Biochemist: The target is 30S ribosomal protein S24e: MWGEKMEIIIQEEKYNPFLKRKELKILAKHENEPTPSKEMIKNFLREKFGVDDSQIEIDFILSRVGLPESFIKAKIYDEKREVKKVEAQPTQSGEGAKQ

The starting nanobody is: DVQLVESGGGLVQAGGSLRVSCAASGRTSLIEEMGWFRQAPGKEREFVAAINLLYGNTYYADSVKGRFTISRDSAKNTVYLQMNSLKPEDTAVYYCAASRAYRLEPSPRREDYDYWGQGTQVTVSS

Co-folded model of the target and the binder:
């Protein structure tokens, strides 16, 4: 089982009124665990903010080499966005797919 | 930032009940976990109970299990500690604490809490 001591910390929450979204910087501490998945982070955000997947955008999840920590940048839009499903399209060959 | 204010302390007879409250204000969206610690004169501050604000999972010190209940009202950013069957050894200053870290099971460790209230005195007489 993952997350024996998984901790998720929202380090920064800013609201962008022009783009009508929350902008989040998140630290995950995952001692003895791999980097948290996008789906794990989305589930946390869905439950914490009462939103669905069409409002969530995970910009990246970046693990620190040699440390059990990952940095996540994410956005939560006020309104639902229909284009979210298209971004699961594997147009890149897997290299450099950071968004 | 986050401020925590306790209330509801007082004097109560052994076997009685008391409810203390902790209201959080400020940047409360950053808080993931809240709990209670207590400190009796001449003793170190000890864990009492904590609650995960997102899912409501709780964790209790063995000494209070079955007698104390922690609960929350997330709409008001307030947690409550209902204390039943009080004993003289429950006499202490009760401190509210809050953590920015989401954990599925709340932590009993003092060092895992980032914000602290000023405390409310609970005195249990025989």
């Amino acid at each position: 089982m993952w997350g024996e001591k998984m901790e998720i910390i929202i380090q920064e929450e800013k609201y962008n009124p022009f783009l009508k979204r929350k902008e989040l910087k998140i630290l995950a501490k995952h001692e003895n665990e791999p980097t948290p998945s996008k789906e794990m982070i989305k589930n946390f955000l869905r439950e914490k903010f009462g939103v669905d997947d069409s409002q969530i955008e995970i910009d990246f999840i970046l693990s620190r080499v040699g440390l059990p920590e990952s940095f996540i940048k994410a956005k939560i839009y006020d309104e639902k966005r229909e284009v979210k499903k298209v971004e699961a399209q594997p147009t890149q060959s897997g290299e450099g797919a950071k968004q | 930032d986050v401020q925590l204010v306790e209330s509801g302390g007082g004097l109560v007879q052994a076997g009685g009940s008391l409810r203390v409250s902790c209201a959080a204000s400020g940047r409360t969206s950053l808080i993931e976990e809240m709990g209670w610690f207590r400190q009796a004169p001449g003793k170190e501050r000890e864990f009492v109970a904590a609650i995960n604000l997102l899912y409501g999972n709780t964790y209790y010190a063995d000494s209070v299990k079955g007698r104390f209940t922690i609960s929350r009202d997330s709409a008001k950013n307030t947690v409550y500690l209902q204390m039943n069957s009080l004993k003289p050894e429950d006499t202490a200053v009760y401190y509210c604490a809050a953590s920015r870290a989401y954990r599925l099971e709340p932590s009993p460790r003092r060092e895992d809490y980032d914000y602290w209230g000023q405390g409310t005195q609970v005195t249990v007489s025989s």

Structural biologist: All structures and binding effects here are computed estimates that experiments would have to confirm.

Biochemist: Numbering each chain sequentially, does Tyr55Phe in the binder's CDR2 leave its affinity intact?

Structural biologist: Yes, predicted affinity is intact. Either ring rests against Glu47 on the target's helix, so the hydroxyl seems dispensable here. Binder Tyr59 and Glu105 pick up contacts with target Trp2, to no clear benefit. The parent sequence keeps tyrosine.

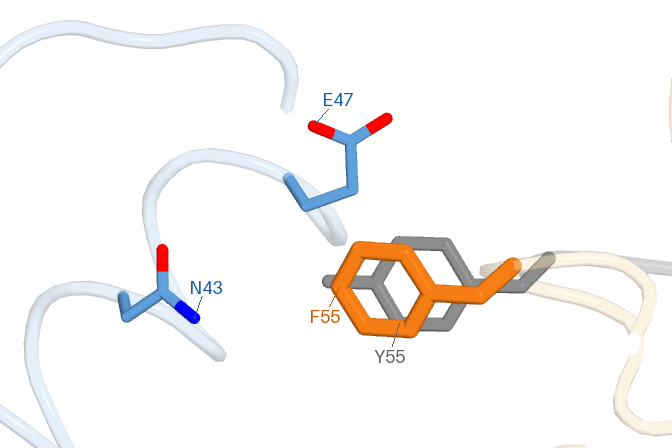
Tyr55Phe near target Asn43 and Glu47, with the old side chain gray, the new one orange and target residues blue. The close-ups each come from a single predicted structure, whose polar contacts are dashed; the discussion ignores those that don't recur across predictions.

Biochemist: Would Leu30Phe in CDR1 tighten or loosen the grip on the target?

Structural biologist: Tighten it, by prediction. Leucine has no consistent partner, whereas phenylalanine lies against Glu13 on the target's strand. The larger ring probably bridges a gap and covers the glutamate's nonpolar stem. This mutant becomes the parent sequence.

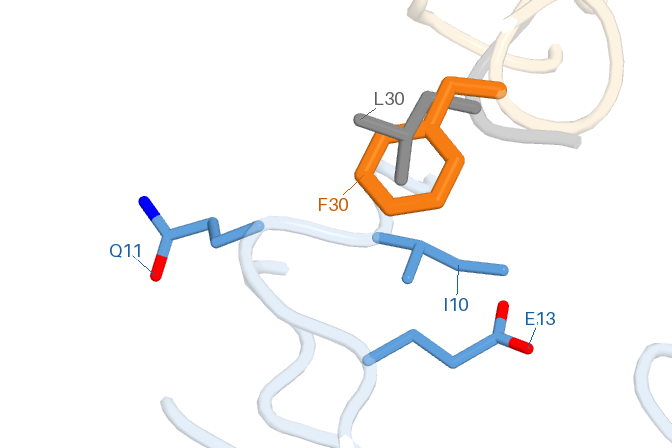
Leu30Phe with target Ile10, Gln11 and Glu13.

Biochemist: Is complex formation favoured or disfavoured by Phe30Leu/Arg100Ser/Tyr102Phe, spanning CDR1 and CDR3?

Structural biologist: Strongly disfavoured in the model. Leu30 gives up the packing on target Glu13, and short Ser100 loses arginine's hydrogen bond to the target's Ile10 backbone. Phe102 preserves tyrosine's contacts with target Ile8 and Phe44. The two losses are plausible causes, but the swaps come together, so none can be singled out.

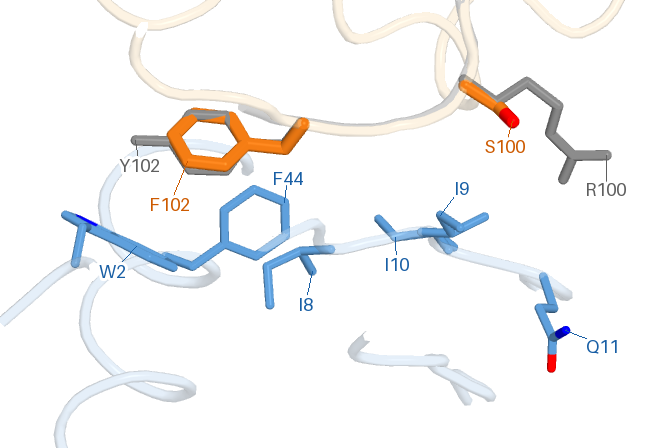
Tyr102Phe and Arg100Ser with target Trp2, Ile8 through Gln11, and Phe44.

Biochemist: Does Leu54Asn/Arg100Tyr/Tyr102Met make the association less stable?

Structural biologist: Yes, it is predicted to be far less stable, with no reliable binding arrangement. In the parent sequence, Leu54 leans on target Glu47 and Lys48, Arg100 bonds to the target's backbone, and Tyr102 packs against target Ile8 and Phe44. Altering all three may remove too much support from both helix and strand.

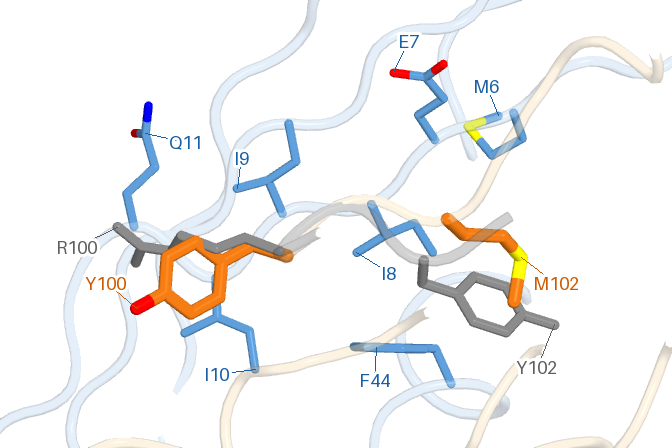
Tyr102Met and Arg100Tyr laid onto the parent's pose, near target Met6 through Gln11 and Phe44.

Biochemist: Does affinity survive Glu32Val in CDR1?

Structural biologist: No, predicted affinity drops sharply, and the binder's placement becomes uncertain. Glu32 packs against target Phe44 and Lys48 and forms a salt bridge with that lysine. Short, branched valine presumably lacks both the reach and the polar tip to engage the lysine's amino group.

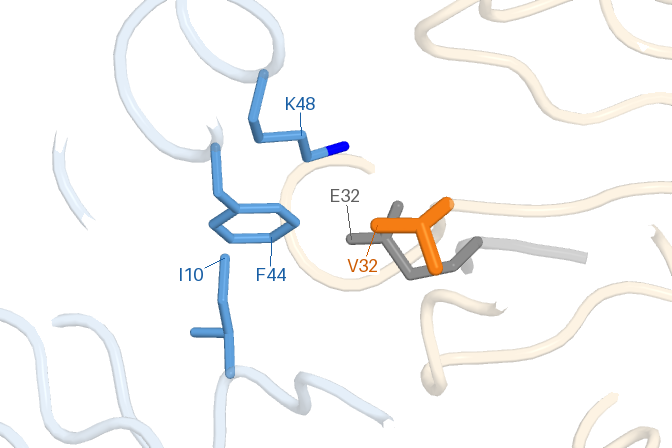
Glu32Val with target Ile10, Phe44 and Lys48.

Biochemist: Would Arg103Lys in CDR3 strengthen or weaken the hold?

Structural biologist: Weaken it, the prediction says. Lysine still touches target Glu7 but loses arginine's salt bridge, and new contacts from binder Ser29 and Leu54 don't compensate. Positive charge alone seems insufficient: arginine's longer side chain and broad guanidinium group probably meet the carboxylate better. Arg103 stays.

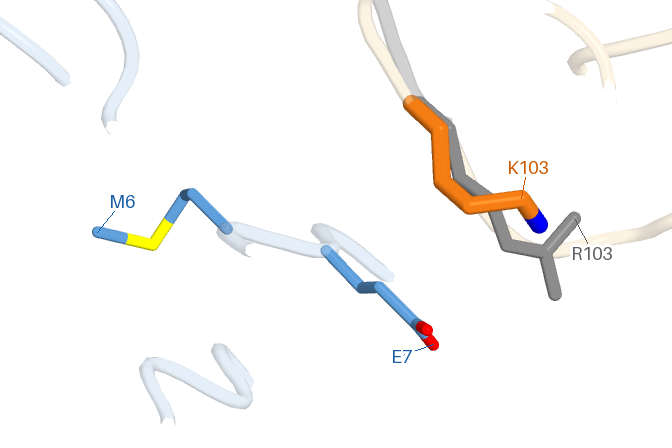
Arg103Lys with target Met6 and Glu7.

Biochemist: Does Arg100Val/Tyr102Gln/Arg103Lys favour or disfavour the complex?

Structural biologist: It heavily disfavours the computed complex, leaving no trustworthy pose. These CDR3 swaps remove the side chain bonding to target Ile10, the ring against target Ile8 and Phe44, and the arginine paired with target Glu7. Arg103Lys is harmful alone, but the shares of the other two can't be separated.

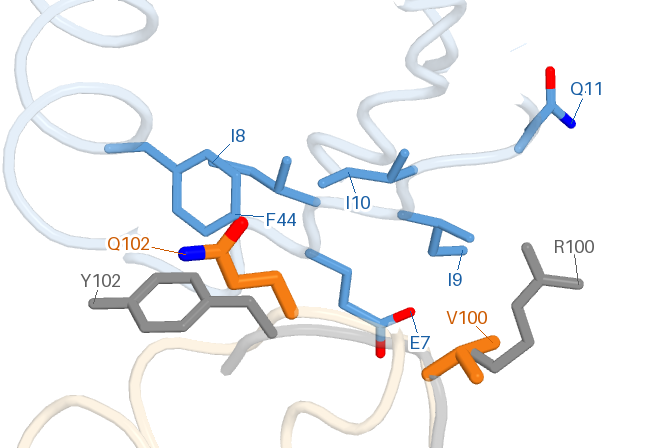
Tyr102Gln and Arg100Val laid onto the parent's pose, near target Glu7 through Gln11 and Phe44.

Biochemist: Does Glu32Asp destabilize the association?

Structural biologist: Yes, the modelled association is less stable. Aspartate retains the salt bridge to target Lys48 but, being one carbon shorter, no longer touches target Phe44. Binder Leu54 picks up that ring without making good the loss. Length seems to matter here, even with the charge preserved.

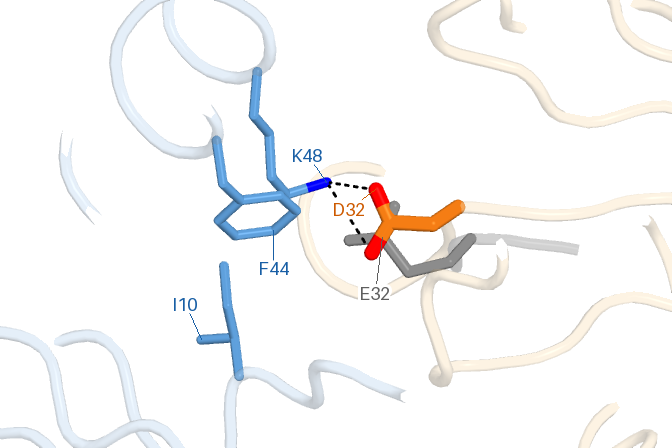
Glu32Asp with target Ile10, Phe44 and Lys48.

Biochemist: Does Arg100Leu on its own leave affinity intact?

Structural biologist: No, predicted affinity falls steeply. Leucine only grazes target Ile8 and Ile9, and its side chain cannot donate arginine's hydrogen bond to the target's Ile10 backbone. Despite the nearby isoleucines, this position appears to need a long donor more than a hydrophobic group.

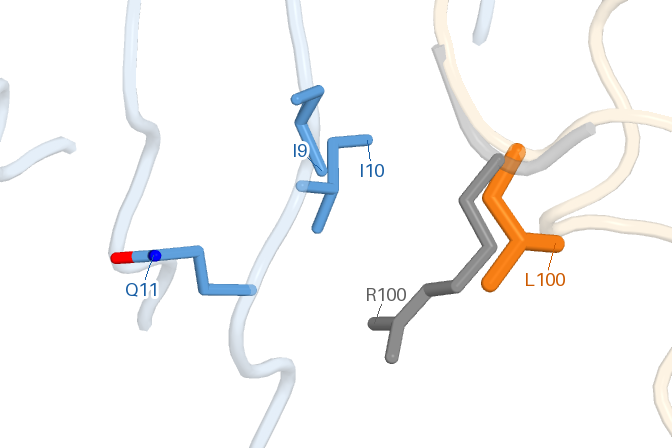
Arg100Leu with target Ile9, Ile10 and Gln11.

Biochemist: With Phe30 now in place, would Tyr55Phe tighten or loosen the grip?

Structural biologist: Neither, by the look of the prediction. Phenylalanine again matches tyrosine's packing on target Glu47, and binder Tyr59 and Glu105 again reach target Trp2 without a clear gain. Tyr55 remains.

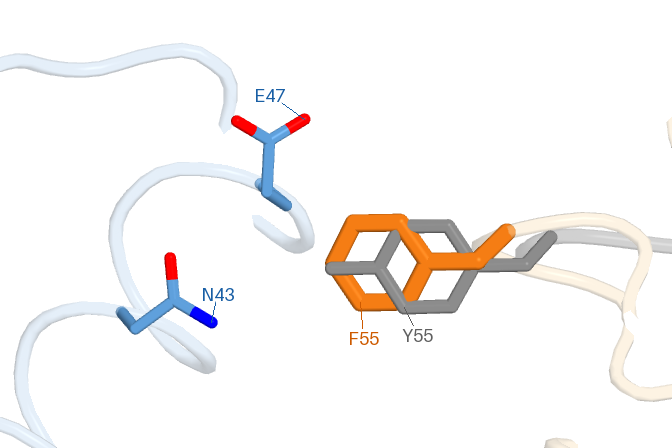
Tyr55Phe with target Asn43 and Glu47.

Biochemist: Is complex formation helped or hindered by Tyr102Asp?

Structural biologist: Greatly hindered in the prediction, which yields no dependable arrangement. Tyr102 pairs its backbone with that of target Ile8 while its ring packs on Ile8 and the target's Phe44. Aspartate could in principle keep the backbone bond, so the likely problem is replacing a large ring with a small charge on a hydrophobic patch.

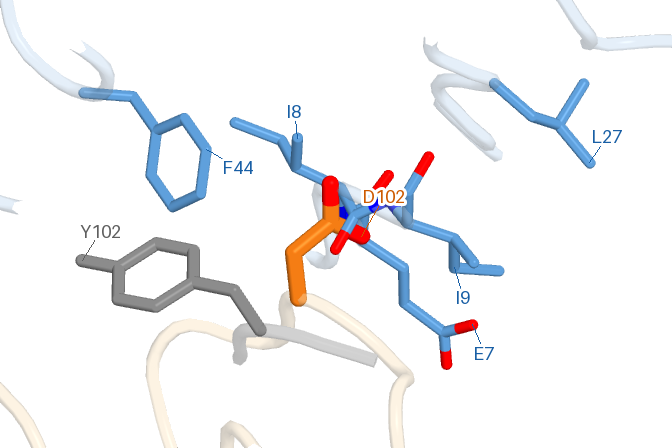
Tyr102Asp laid onto the parent's pose, near target Glu7, Ile8, Ile9, Leu27 and Phe44.

Biochemist: Does Leu54Ile/Tyr102Phe/Leu104Ile make the association less stable?

Structural biologist: No, it is predicted to become more stable. Ile54 adds target Phe44 to leucine's contacts with Glu47 and Lys48. Phe102 keeps tyrosine's interactions and adds target Trp2, which Ile104 also meets, where leucine had no regular partner. Binder Ser29, Ile31 and Tyr55 gain hydrogen bonds to target Glu13, Lys48 and Trp2, respectively. Fuller coverage of the target's aromatic rings may explain the gain, though no single swap can take credit. All three enter the parent sequence.

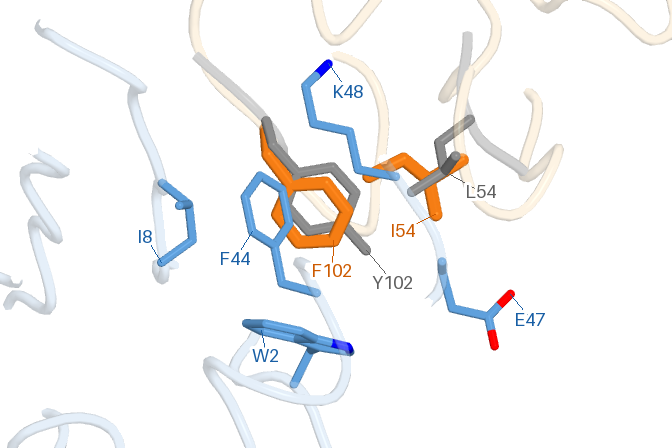
Tyr102Phe and Leu54Ile with target Trp2, Ile8, Phe44, Glu47 and Lys48.

Biochemist: Is affinity preserved with Phe30Ile/Arg103Tyr/Ile104Leu?

Structural biologist: No, expected affinity plunges, and no credible pose emerges. In the parent sequence, Phe30 now spans target Ile10, Glu12 and Glu13, Arg103 pairs with target Glu7, and Ile104 touches target Trp2. Tyrosine cannot form that salt bridge, and the other swaps may disturb packing, but their separate effects are unknown.

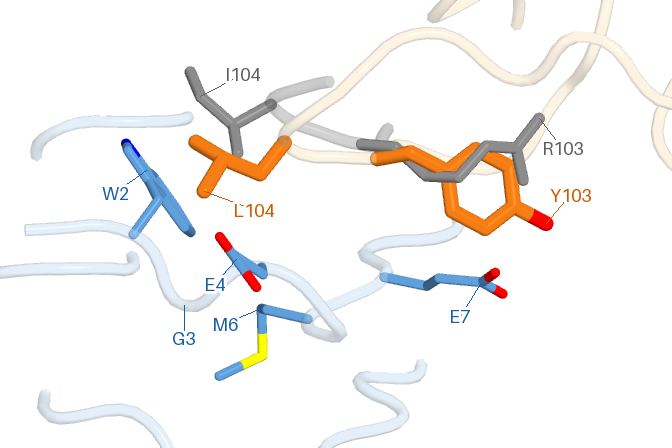
Arg103Tyr and Ile104Leu laid onto the parent's pose, near target Trp2, Gly3, Glu4, Met6 and Glu7.

Biochemist: Would Glu32Gln tighten or loosen the binder's hold?

Structural biologist: Tighten it, according to the model. Glutamine trades the salt bridge and packing for a hydrogen bond to target Lys48. Meanwhile, binder Ser29 gains contact with target Phe49, and binder Tyr55 packs on target Asn43. Taken with valine and aspartate, this suggests that a long polar side chain matters more than charge. A neutral amide may also be cheaper to shield from water. Gln32 joins the parent sequence.

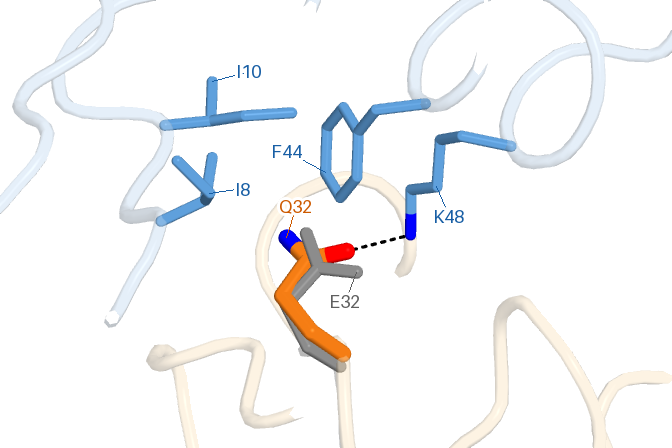
Glu32Gln with target Ile8, Ile10, Phe44 and Lys48.

Biochemist: In this background, is the complex favoured or disfavoured by Arg100Leu?

Structural biologist: Disfavoured, though the predicted penalty is smaller than before. The hydrogen bond to the target's Ile10 backbone disappears again, leucine merely brushes the strand, and binder Ser29 loses its packing on target Phe49. The other contacts may now cushion the loss, but Arg100 stays.

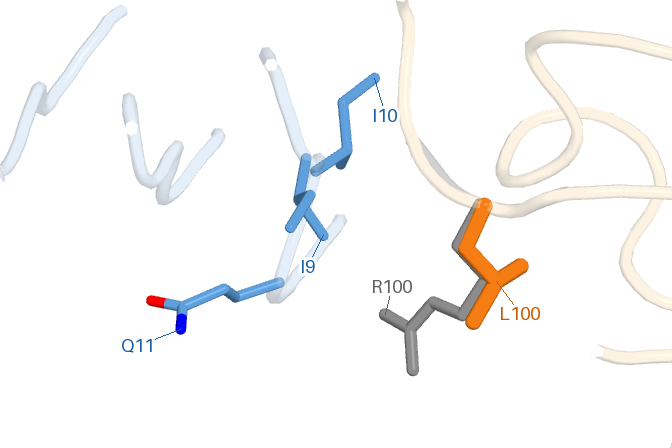
Arg100Leu with target Ile9, Ile10 and Gln11.

Biochemist: Does Phe30Met reduce the stability of the association?

Structural biologist: No, computed stability is about the same. Methionine keeps the packing on target Ile10 but gives up Glu12 and Glu13. The contacts don't explain why that costs so little, although a long, flexible side chain may cover enough of the isoleucine. The parent sequence retains Phe30.

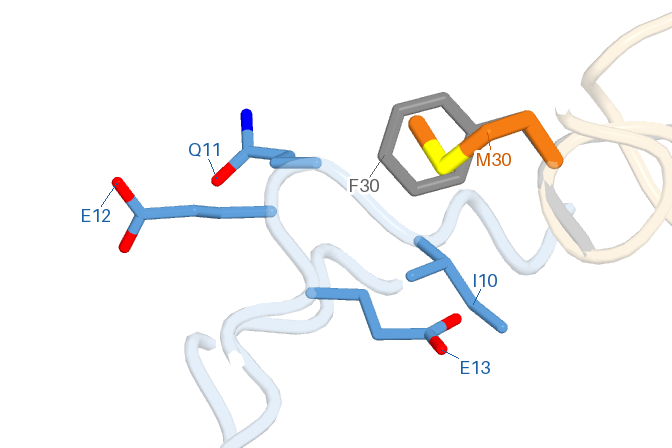
Phe30Met with target Ile10, Gln11, Glu12 and Glu13.

Biochemist: Does Ile54Glu in CDR2 leave affinity intact?

Structural biologist: No, predicted affinity drops drastically, and the model cannot place the binder with confidence. Ile54 sits against target Phe44, Glu47 and Lys48. Glutamate might seem a partner for the lysine, but it would probably put a charge on a nonpolar surface and repel the target's Glu47.

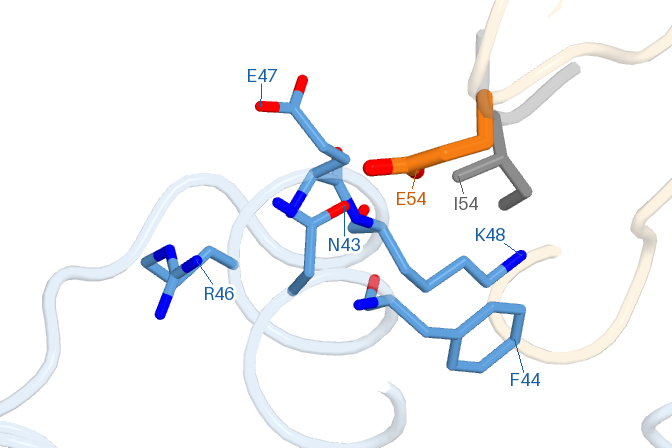
Ile54Glu laid onto the parent's pose, near target Asn43, Phe44, Arg46, Glu47 and Lys48.

Biochemist: Would Thr28Lys in CDR1 strengthen or weaken the grip?

Structural biologist: Probably neither, as modelled. Both side chains hardly reach target Lys48, so the added charge likely stays in solvent. Binder Phe30 slips off target Glu13 at no evident cost. Thr28 is kept.

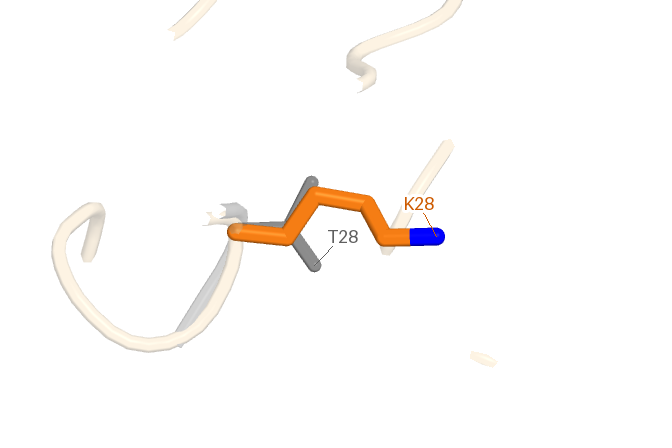
Thr28Lys, with no target residue close enough to be drawn.

Biochemist: Is complex formation favoured or disfavoured by Ser29Asn/Tyr55Lys/Arg103Leu?

Structural biologist: Strongly disfavoured in the prediction, with no convincing pose. In the parent sequence, Ser29 contacts target Glu13, Lys48 and Phe49, while Tyr55 hydrogen-bonds to target Trp2 and Asn43 and packs on Glu47. Leucine also cannot replace Arg103's salt bridge to target Glu7. All three CDRs change together, so the blame can't be assigned.

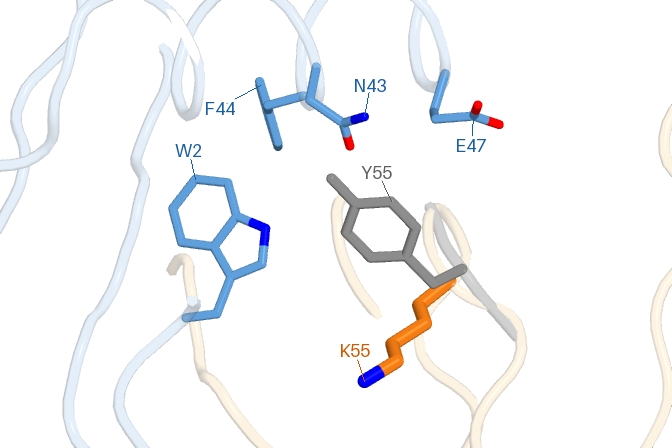
Tyr55Lys laid onto the parent's pose, near target Trp2, Asn43, Phe44 and Glu47.

Biochemist: Which design comes out best overall?

Structural biologist: The one carrying Leu30Phe/Glu32Gln/Leu54Ile/Tyr102Phe/Leu104Ile. It is predicted to bind far better than the starting nanobody, with a confidently modelled interface.

Its sequence is: DVQLVESGGGLVQAGGSLRVSCAASGRTSFIQEMGWFRQAPGKEREFVAAINLIYGNTYYADSVKGRFTISRDSAKNTVYLQMNSLKPEDTAVYYCAASRAFRIEPSPRREDYDYWGQGTQVTVSS

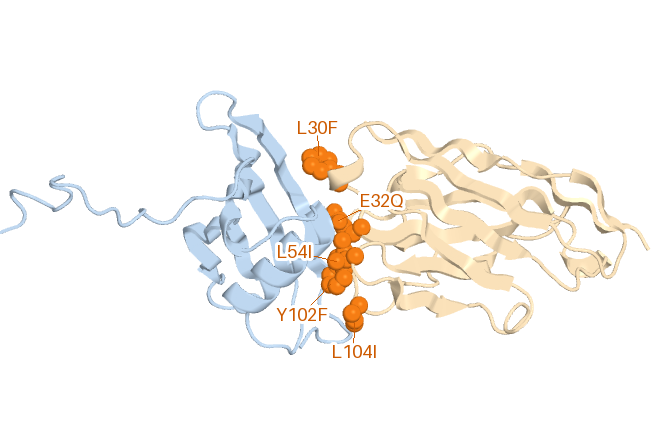
The whole final complex, with the target pale blue, the binder pale orange and side chains that differ from the start as orange spheres.

Biochemist: So what does this target want from a binder?

Structural biologist: The predictions favour holding its strand and helix together. Along the strand, that means binder Arg100 bonding to the target's Ile10 backbone, Arg103 pairing with target Glu7, and phenylalanine or methionine at binder position 30 covering target Ile10. Between strand and helix, they favour an aromatic residue at binder position 102, backbone-paired with target Ile8 and packed on Phe44.

On the helix, they favour a long polar side chain at binder position 32, preferably glutamine, facing target Lys48, with a hydrophobic residue at 54 and a ring at 55. Binder Ile54, Phe102 and Ile104 are supported as a set, covering target Phe44 and Trp2, while binder position 28 seems tolerant.

They argue against acidic side chains at binder positions 54 and 102, short ones at 32, and giving up either arginine, even for lysine at 103.